Biochemist: What surface does this nanobody cover on immunodominant antigen B from Staphylococcus felis?

The target sequence is: MKKVSKIMLASSIVLSVSSTSTILTSQAYAQEFETPYYNYTGYTSYQSNFLLDEYFKNALASGNVNFNGIKVNQMYNHGNTNVKLYDQNFTHVHDKKASSVEFPVQSNTISLTQIKEIYGNDYNYQPPLTQEKREETQGLYGYKIGKGNIVFYVSNGYVQSVTIS

The starting nanobody is: QVQLVESGGGLVQAGGSLRLSCAASGFTGPLGFGYWYRQAPGKEREWVAAIYQRRGTTEYADSVKGRFTISRDNAKNTVYLQMNSLKPEDTAVYYCYVFFFEKYWGQGTQVTVSA

Modelled complex:
């Protein structure tokens, strides 16, 4: 072992890295105490379970989420190009950074109940545009999570798509 | 700080048209989800139209379908409501509303449609 072991860094890194991105090797010792981060590669419509991972939530809270090589946070708002990579739509893209990403979720896999278990009950709710009142099963559920923001679009009790900033 | 400012309201005869604008300032991300609501005197505020970031999908209350069109200009951070074939029943204060991770409301603009 060695000083670079902090590369695994964040306590829970192990779980998410094994399925998506390469484990980073040690670099400079000055980076031993980096904040949580998360890299996702591929289509979100094939696998969306990372949304339920506390490690992902912690990276979102630190403003350190990356989708297919693009870092996403509302602070990156100087670009003027919208880009689609895989099934993710990025807004204000410049120099591999974007102000937001929107993506689909694998059908019938992530329930509103599971989202509330991970993200809590302190959300902003927007009902669906139809006249049906279904807060328990449908609508937009917006969370401010540290430096990050996430909105879940829910229909029939399941997440259909997500927007992150 | 985030501010939404509506404009374009006024007095118009039935059958006429108005275009409302909602300019967003202090908002550093995309507009996300844009909405128009309205409130007539003595009535509850009601939803009128919405535009979603994804693919620009739009939706309308039944009472305005075919007459109103919501749109946006991301370069200007502005949401629009084109109101055609106006009726006296459309008389209300119209509010811009943006939902992203929090709720943001404009101050409202009066639309008055005379018979």
């Amino acid at each position: 072992m060695k000083k670079v072991s902090k590369i695994m860094l964040a306590s829970s890194i192990v779980l998410s890295v094994s399925s998506t991105s390469t484990i980073l090797t040690s670099q400079a010792y000055a980076q031993e105490f980096e904040t949580p981060y998360y890299n996702y590669t591929g289509y979100t419509s094939y696998q969306s379970n990372f949304l339920l991972d506390e490690y992902f939530k912690n990276a979102l809270a630190s403003g350190n989420v990356n989708f297919n090589g693009i870092k996403v946070n509302q602070m990156y708002n100087h670009g003027n190009t919208n880009v689609k990579l895989y099934d993710q739509n990025f807004t204000h893209v410049h120099d591999k950074k974007a102000s937001s990403v929107e993506f689909p979720v694998q059908s019938n896999t992530i329930s509103l109940t599971q989202i509330k278990e991970i993200y809590g009950n302190d959300y902003n709710y927007q009902p669906p545009l139809t006249q049906e009142k279904r807060e328990e099963t449908q609508g937009l559920y917006g969370y401010k999570i540290g430096k990050g923001n996430i909105v879940f679009y829910v229909s029939n009790g399941y997440v259909q798509s997500v927007t992150i900033s | 700080q985030v501010q939404l400012v509506e404009s374009g309201g006024g007095l118009v005869q039935a059958g006429g048209s108005l275009r409302l604008s909602c300019a967003a300032s202090g908002f550093t991300g995309p507009l996300g989800f844009g909405y128009w609501y309205r409130q007539a005197p003595g009535k509850e505020r009601e939803w009128v139209a919405a535009i979603y970031q994804r693919r620009g999908t739009t939706e309308y209350a039944d009472s305005v379908k075919g007459r109103f069109t919501i749109s946006r200009d991301n370069a200007k951070n502005t949401v629009y409501l084109q109101m055609n074939s106006l009726k006296p029943e459309d008389t209300a204060v119209y509010y811009c509303y943006v939902f992203f991770f929090e709720k943001y409301w404009g101050q409202g603009t009066q639309v008055t449609v005379s018979a």

Structural biologist: It covers a face of strands and adjoining loops, where polar side chains mix with hydrophobic ones. Every structure and outcome here comes from a computer model's assessment of the interface, with nothing measured in a lab. Numbering runs sequentially along each chain, without an antibody scheme. Each variant changes the nanobody and is compared with the running best it is built on.

Biochemist: What does K103L do in CDR3?

Structural biologist: Lys103 hydrogen-bonds to the backbone of target Tyr125. With leucine, predicted affinity falls, and no reliable pose emerges. Leucine's side chain cannot donate that bond, which may explain the loss.

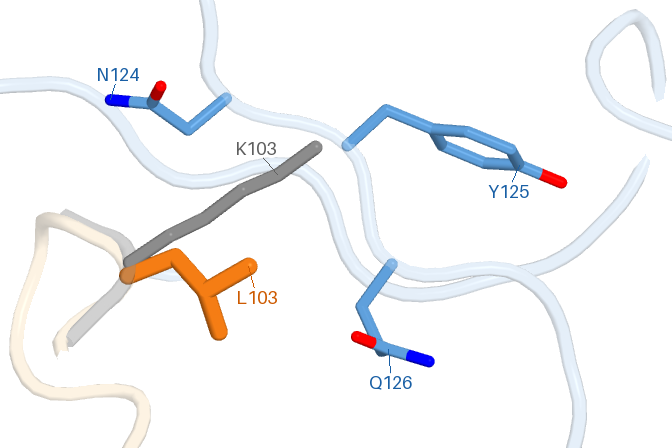
K103L is laid onto the earlier pose near target Asn124, Tyr125 and Gln126, with the old side chain gray, the new orange and target residues blue. Throughout, dashed lines are the polar contacts of just the one model drawn; the text follows the consensus of the predictions, so the two can differ.

Biochemist: And F101V, in the same loop?

Structural biologist: Phe101 rests against target Asn149, and its backbone hydrogen-bonds to target Asn124. Predicted affinity rises sharply, making this the running best. Val101 keeps both contacts and adds target Gly142, Tyr143 and Lys144. The compact, branched side chain probably settles against these strands more easily than a ring.

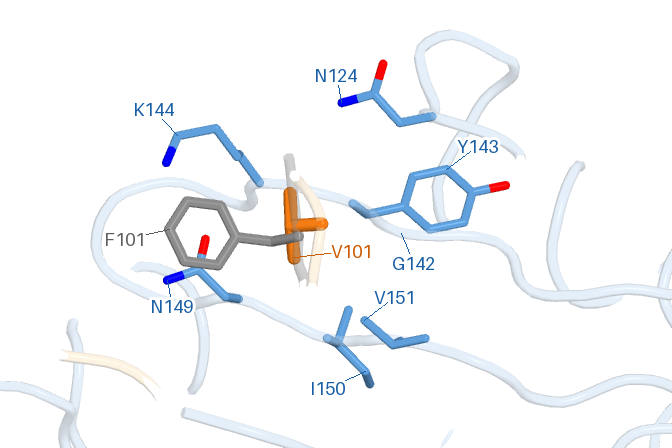
F101V is shown with target Asn124, Gly142, Tyr143, Lys144 and Asn149.

Biochemist: What about Y35P with Y97I?

Structural biologist: Tyr35 in CDR1 contacts target Gln126 and Leu129, while Tyr97 in CDR3 hydrogen-bonds to that same glutamine. The pair is expected to reduce affinity greatly, and the binder's placement becomes uncertain. Losing both rings around the glutamine could be responsible, as could proline distorting the backbone.

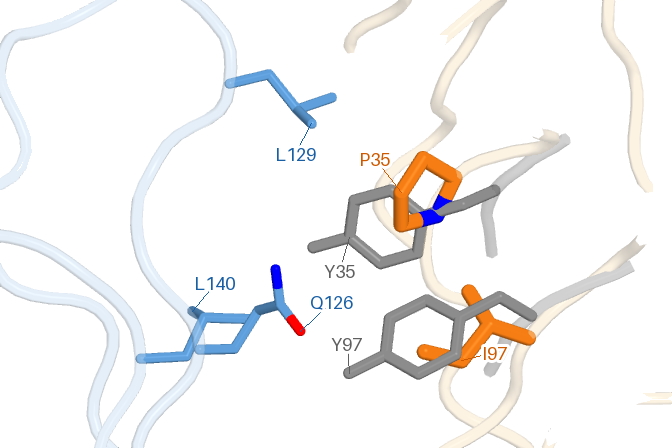
Y35P and Y97I are laid onto the earlier pose beside target Gln126, Leu129 and Leu140.

Biochemist: How do P30H and F100W fare?

Structural biologist: Pro30 in CDR1 touches target Ser100, Thr163 and Ser165; Phe100 in CDR3 touches target Asn149, Val151, Thr163 and Ser165. Predicted affinity holds about level, so neither change is kept. His30 meets target Thr91 and Ser100, and Trp100 adds target Ile164 to the old ring's partners. The larger ring seems to do much the same job.

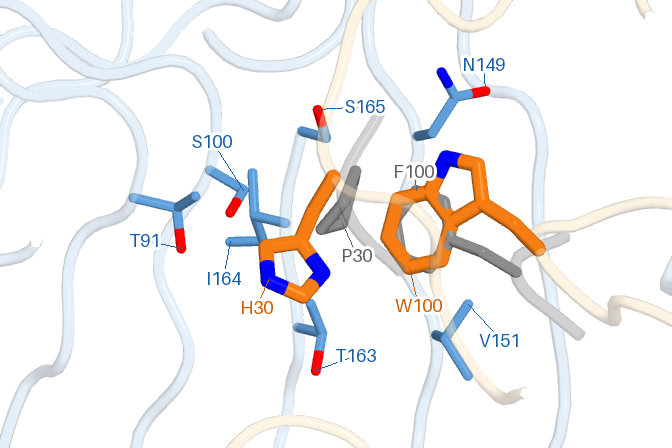
P30H and F100W appear with target Thr91, Ser100, Val151, Ile164 and Ser165.

Biochemist: What happens with R54H and F99T?

Structural biologist: Arg54 in CDR2 lies against target Glu102, Pro104 and Ser161, and Phe99 in CDR3 spans target Asn124, Tyr125, Gln126 and Leu140. Predicted affinity falls steeply. His54 hydrogen-bonds to target Glu102 and Ser161, and Thr99 to target Asn124. These bonds may not repay the lost aromatic packing, though either change could contribute.

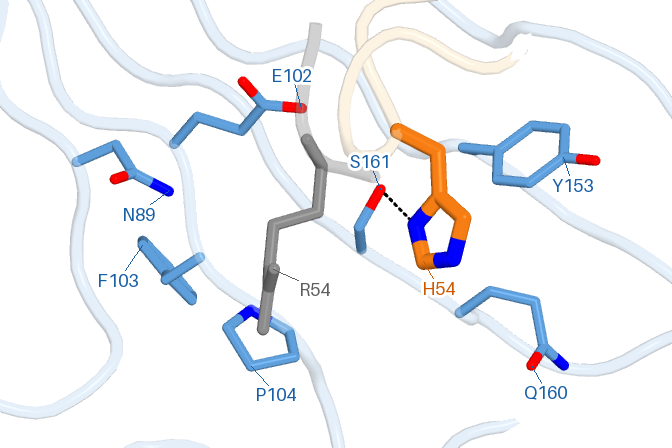
R54H is shown with target Glu102, Pro104, Tyr153 and Ser161.

Biochemist: And F33L, R55F, F100L and V101T together?

Structural biologist: Phe33 in CDR1 covers target Leu140 and Val151, and Arg55 in CDR2 grazes target Gln160. Phe100 and Val101 sit around target Asn149. The set is expected to reduce affinity severely. Phe55 reaches target Pro104, but both leucines make only faint contact, and Thr101 loses target Lys144. Thinner hydrophobic packing is a plausible cause.

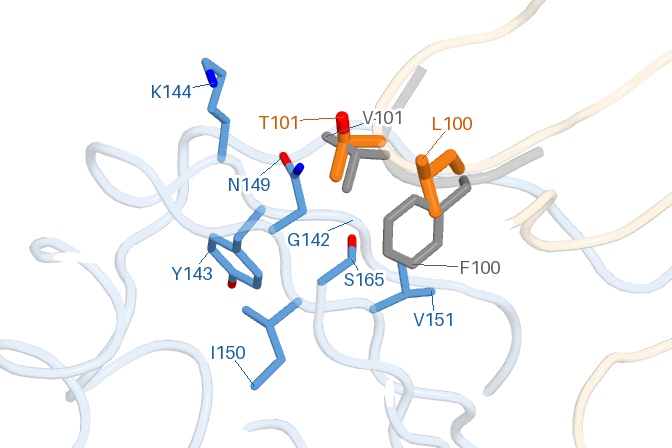
V101T and F100L appear with target Gly142, Lys144, Asn149 and Val151.

Biochemist: What do T28S and G32L do in CDR1?

Structural biologist: Thr28 hydrogen-bonds to target Gln74, while Gly32 has no consistent partner. Predicted affinity rises, and both changes join the running best. Ser28 still touches that glutamine and hydrogen-bonds to target Ser165 and, through its backbone, target Ser99. Leu32 meets target Glu102. Either a closer polar fit or the added packing could account for the gain.

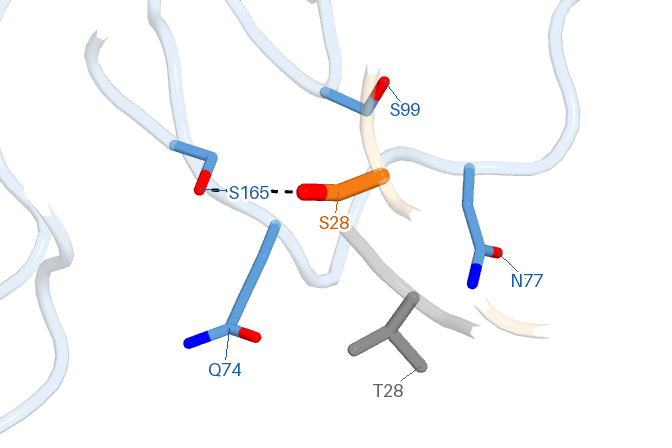
T28S is shown with target Gln74, Asn77, Ser99 and Ser165.

Biochemist: How about F33Q, Y35S, F99K and F100T?

Structural biologist: Phe33 now contacts target Leu140 and Tyr153, Tyr35 and Phe99 share target Gln126, and Phe100 just brushes target Ser165. There is a large fall in predicted affinity, with no dependable pose. Trading four rings for polar or charged groups probably removes too much packing.

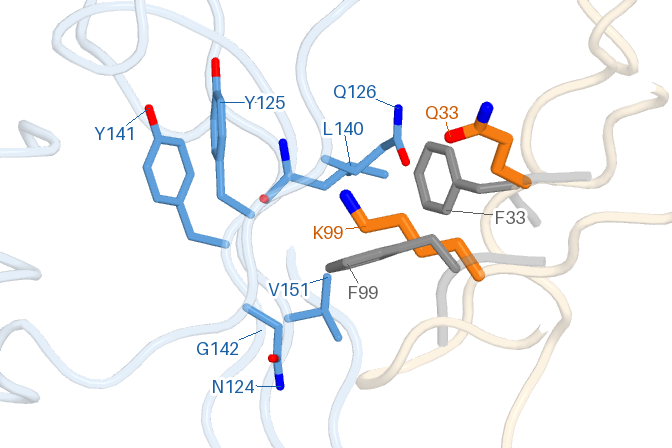
F99K and F33Q are laid onto the earlier pose near target Asn124, Gln126, Leu140 and Val151.

Biochemist: And S28D with Y52F?

Structural biologist: Ser28 bonds to target Ser99 and Ser165, while Tyr52 in CDR2 skims target Tyr153. Predicted affinity falls. The binder shifts, with the Asp28 backbone bonding to target Asn77 and Phe52 meeting target Leu129. A charged aspartate may fit poorly in serine's place, but its effect is not isolated.

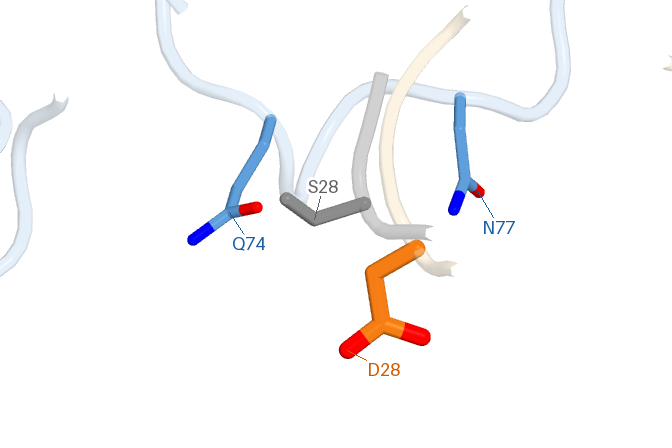
S28D appears near target Gln74 and Asn77, with the old binder laid onto the new pose.

Biochemist: What follows from G29L and Q53S?

Structural biologist: Gly29 in CDR1 lightly touches target Thr91, Ser99 and Ser100, and Gln53 in CDR2 leans on target Tyr153. This variant is expected to reduce affinity. Leu29 finds no stable partner, Ser53 scarcely reaches the tyrosine, and Ser28 loses target Gln74 and Ser99. Added bulk may displace CDR1.

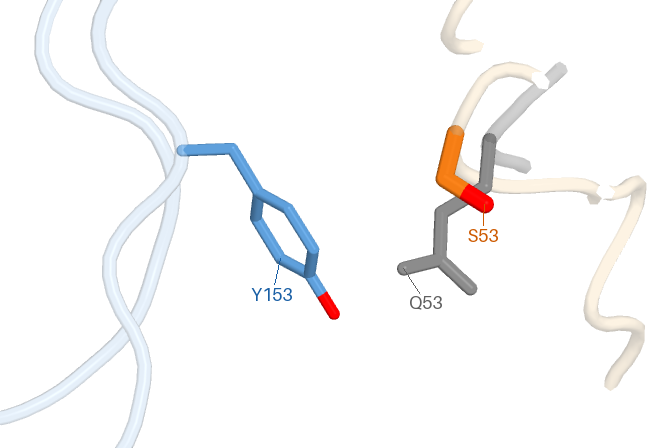
Q53S is shown beside target Tyr153.

Biochemist: What about S28D, G29T, L32I and F99L?

Structural biologist: Ser28 and Gly29 sit by target Ser99, Leu32 by target Glu102, and Phe99 across the target patch around Gln126 and Leu140. Predicted affinity falls a long way. No trustworthy pose remains to explain it, though disturbing CDR1 and CDR3 together could loosen both footholds.

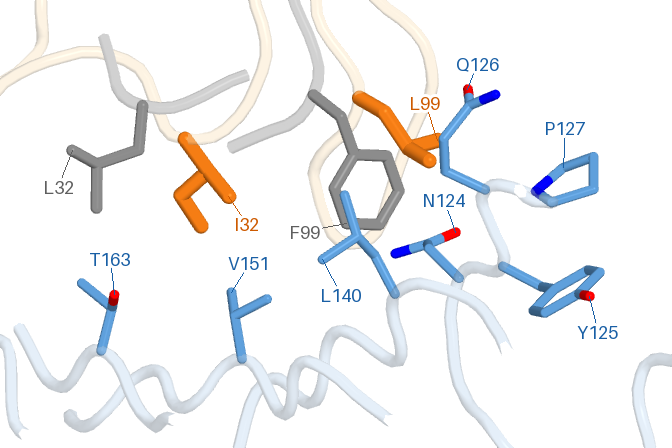
F99L and L32I are laid onto the earlier pose near target Asn124, Gln126, Leu140 and Val151.

Biochemist: What does F100Y do alone?

Structural biologist: Phe100 has only marginal contact with target Ser165. Adding the hydroxyl is expected to reduce affinity. Tyr100 contacts target Asn149, Val151 and Thr163 and hydrogen-bonds to target Ser165, but binder Ser28 loses its own bond to that serine. The loops may be competing for one partner.

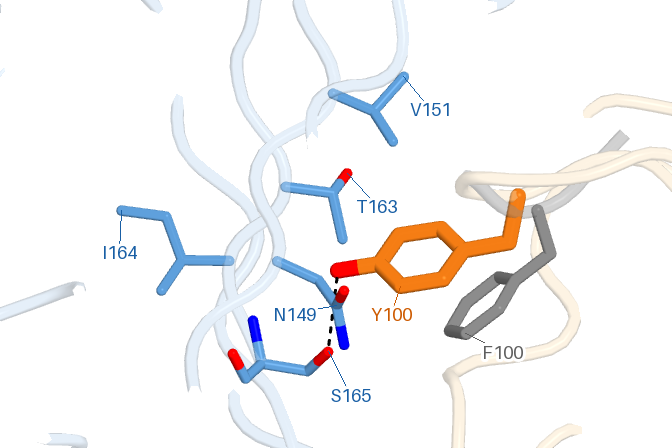
F100Y is shown with target Asn149, Val151, Thr163 and Ser165.

Biochemist: And Y97N with F99L?

Structural biologist: Tyr97 hydrogen-bonds to target Gln126, which Phe99 also covers along with target Leu140. Predicted affinity falls heavily, and the binder cannot be placed with confidence. The shorter side chains presumably cannot replace the rings around that glutamine.

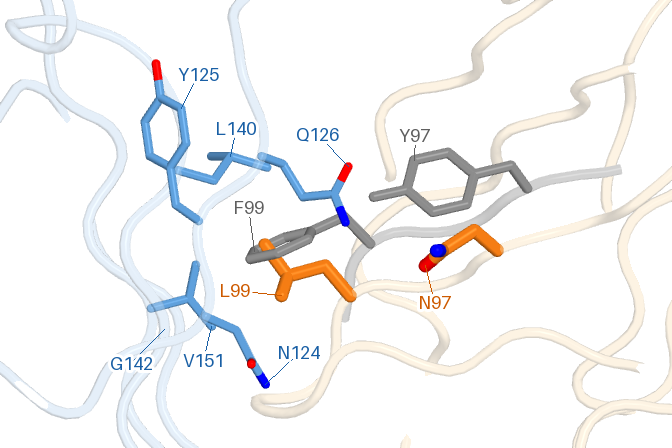
F99L and Y97N appear with target Asn124, Tyr125, Gln126 and Leu140.

Biochemist: How do G29A and Y35H fare?

Structural biologist: Gly29 grazes target Thr91, Ser99 and Ser100, while Tyr35 rests on target Gln126 and Leu129. Here predicted affinity falls. Ala29 makes only light contact, and His35 hardly reaches the tyrosine's partners. The smaller ring or the loss of glycine's flexibility might be the cost.

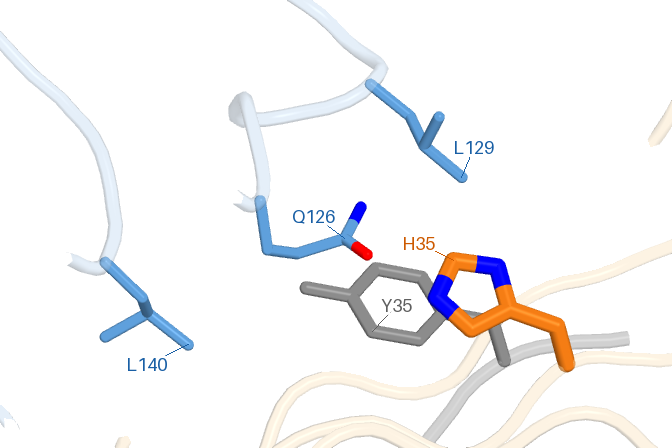
Y35H is shown with target Gln126, Leu129 and Leu140.

Biochemist: What about P30R and Q53G?

Structural biologist: Pro30 now sits against target Thr91, and Gln53 against target Tyr153. Together the changes are expected to reduce affinity greatly. Arg30 contacts target Asn89, Gly53 has no lasting contact, and binder Arg54 ends up near target Lys84. Looser loops and repulsion between those positive charges may both contribute.

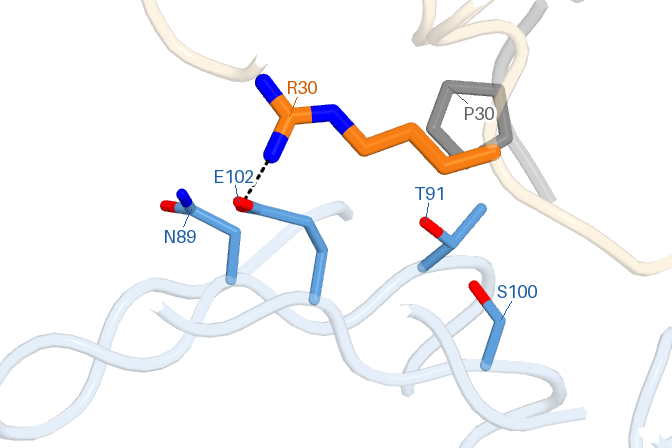
P30R appears with target Asn89, Thr91, Ser100 and Glu102.

Biochemist: And T57S in CDR2?

Structural biologist: Thr57 has no regular contact with the target. Predicted affinity falls with serine, which has none either. Elsewhere, Ser28 loses its bond to target Ser165, but the local contacts don't explain the result.

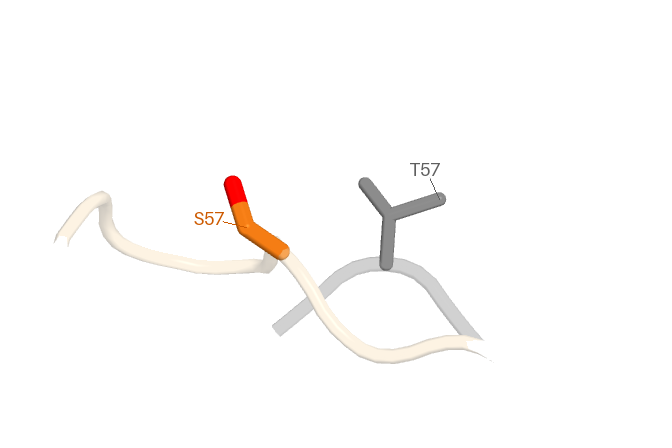
T57S is shown with no target residue close enough to draw.

Biochemist: What happens with L31F, F33A, Y52F and T58I?

Structural biologist: Phe33 contacts target Leu140 and Tyr153, and Tyr52 brushes that tyrosine. Leu31 in CDR1 and Thr58 in CDR2 lack steady partners. The combination is expected to enhance affinity and becomes the running best. Phe52 meets target Pro128, Ala33 only skims target Leu140, and Phe31 and Ile58 stay unengaged. Leu32 gains target Val151, while Tyr35 hydrogen-bonds to target Gln126 and the target Pro127 backbone. Removing the Phe33 ring may let its neighbors settle in, though no single change can take the credit.

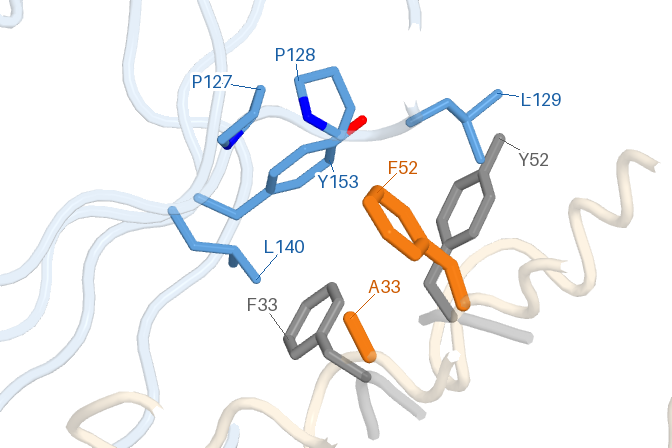
Y52F and F33A appear with target Pro127, Pro128, Leu140 and Tyr153.

Biochemist: And Q53V?

Structural biologist: Gln53 now only grazes target Glu102. Predicted affinity is essentially unchanged, so glutamine stays. Valine makes no persistent contact, suggesting this position contributes little in this design.

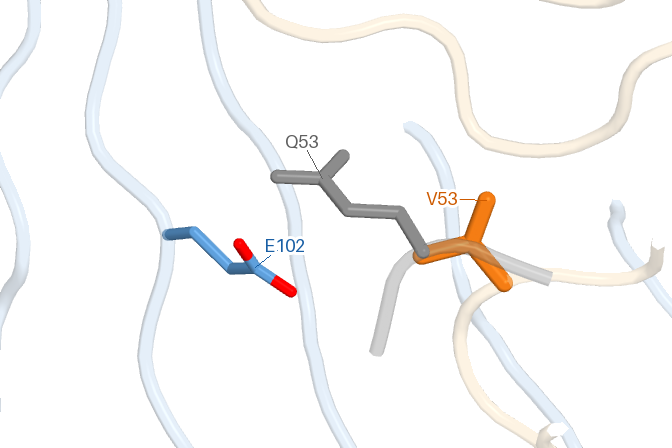
Q53V is shown beside target Glu102.

Biochemist: Which design comes out best overall?

Structural biologist: The one carrying F101V, T28S, G32L, L31F, F33A, Y52F and T58I. Its interface is confidently modelled, and its predicted affinity is far above the starting design's.

Its sequence is: QVQLVESGGGLVQAGGSLRLSCAASGFSGPFLAGYWYRQAPGKEREWVAAIFQRRGTIEYADSVKGRFTISRDNAKNTVYLQMNSLKPEDTAVYYCYVFFVEKYWGQGTQVTVSA

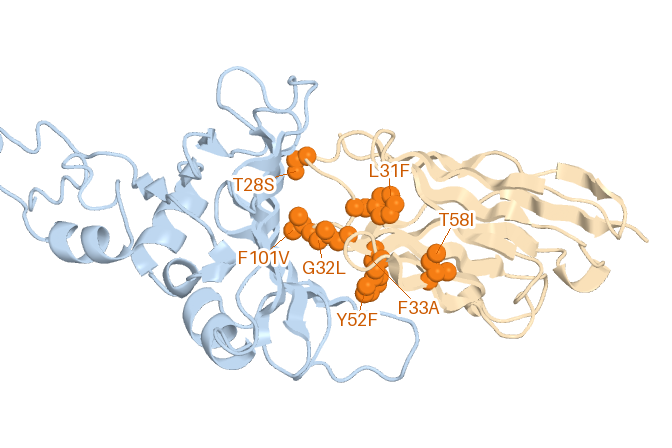
The whole final complex shows the target in pale blue and the binder in pale orange, with side chains that differ from the start as orange spheres.

Biochemist: So what does this target want from a binder?

Structural biologist: The predictions favor aromatic side chains around target Gln126. Binder Tyr35 and Tyr97 both pack and hydrogen-bond there, while Phe99 extends across target Asn124 and Leu140. At binder position 101 they favor compact valine, the only gain traced to a single change, with its backbone bonded to target Asn124.

In CDR1, they favor small, polar Ser28 bonding to target Ser99, Ser100 and Ser165, followed by the binder's Gly29 and Pro30. Hydrophobic side chains cover the nonpolar spots: Leu32 on target Leu140 and Val151, and Phe52 on target Pro128. Salt bridges join binder Arg54 to target Glu102 and binder Glu102 to target Lys144, though neither is tested alone.

The predictions argue against replacing the rings at binder positions 35, 97 and 99, or enlarging Ser28 or Gly29, although that evidence comes from combined changes. They also disfavor K103L, F100Y and T57S individually. An added hydrogen bond is worth seeking only if the existing packing and bonds survive it.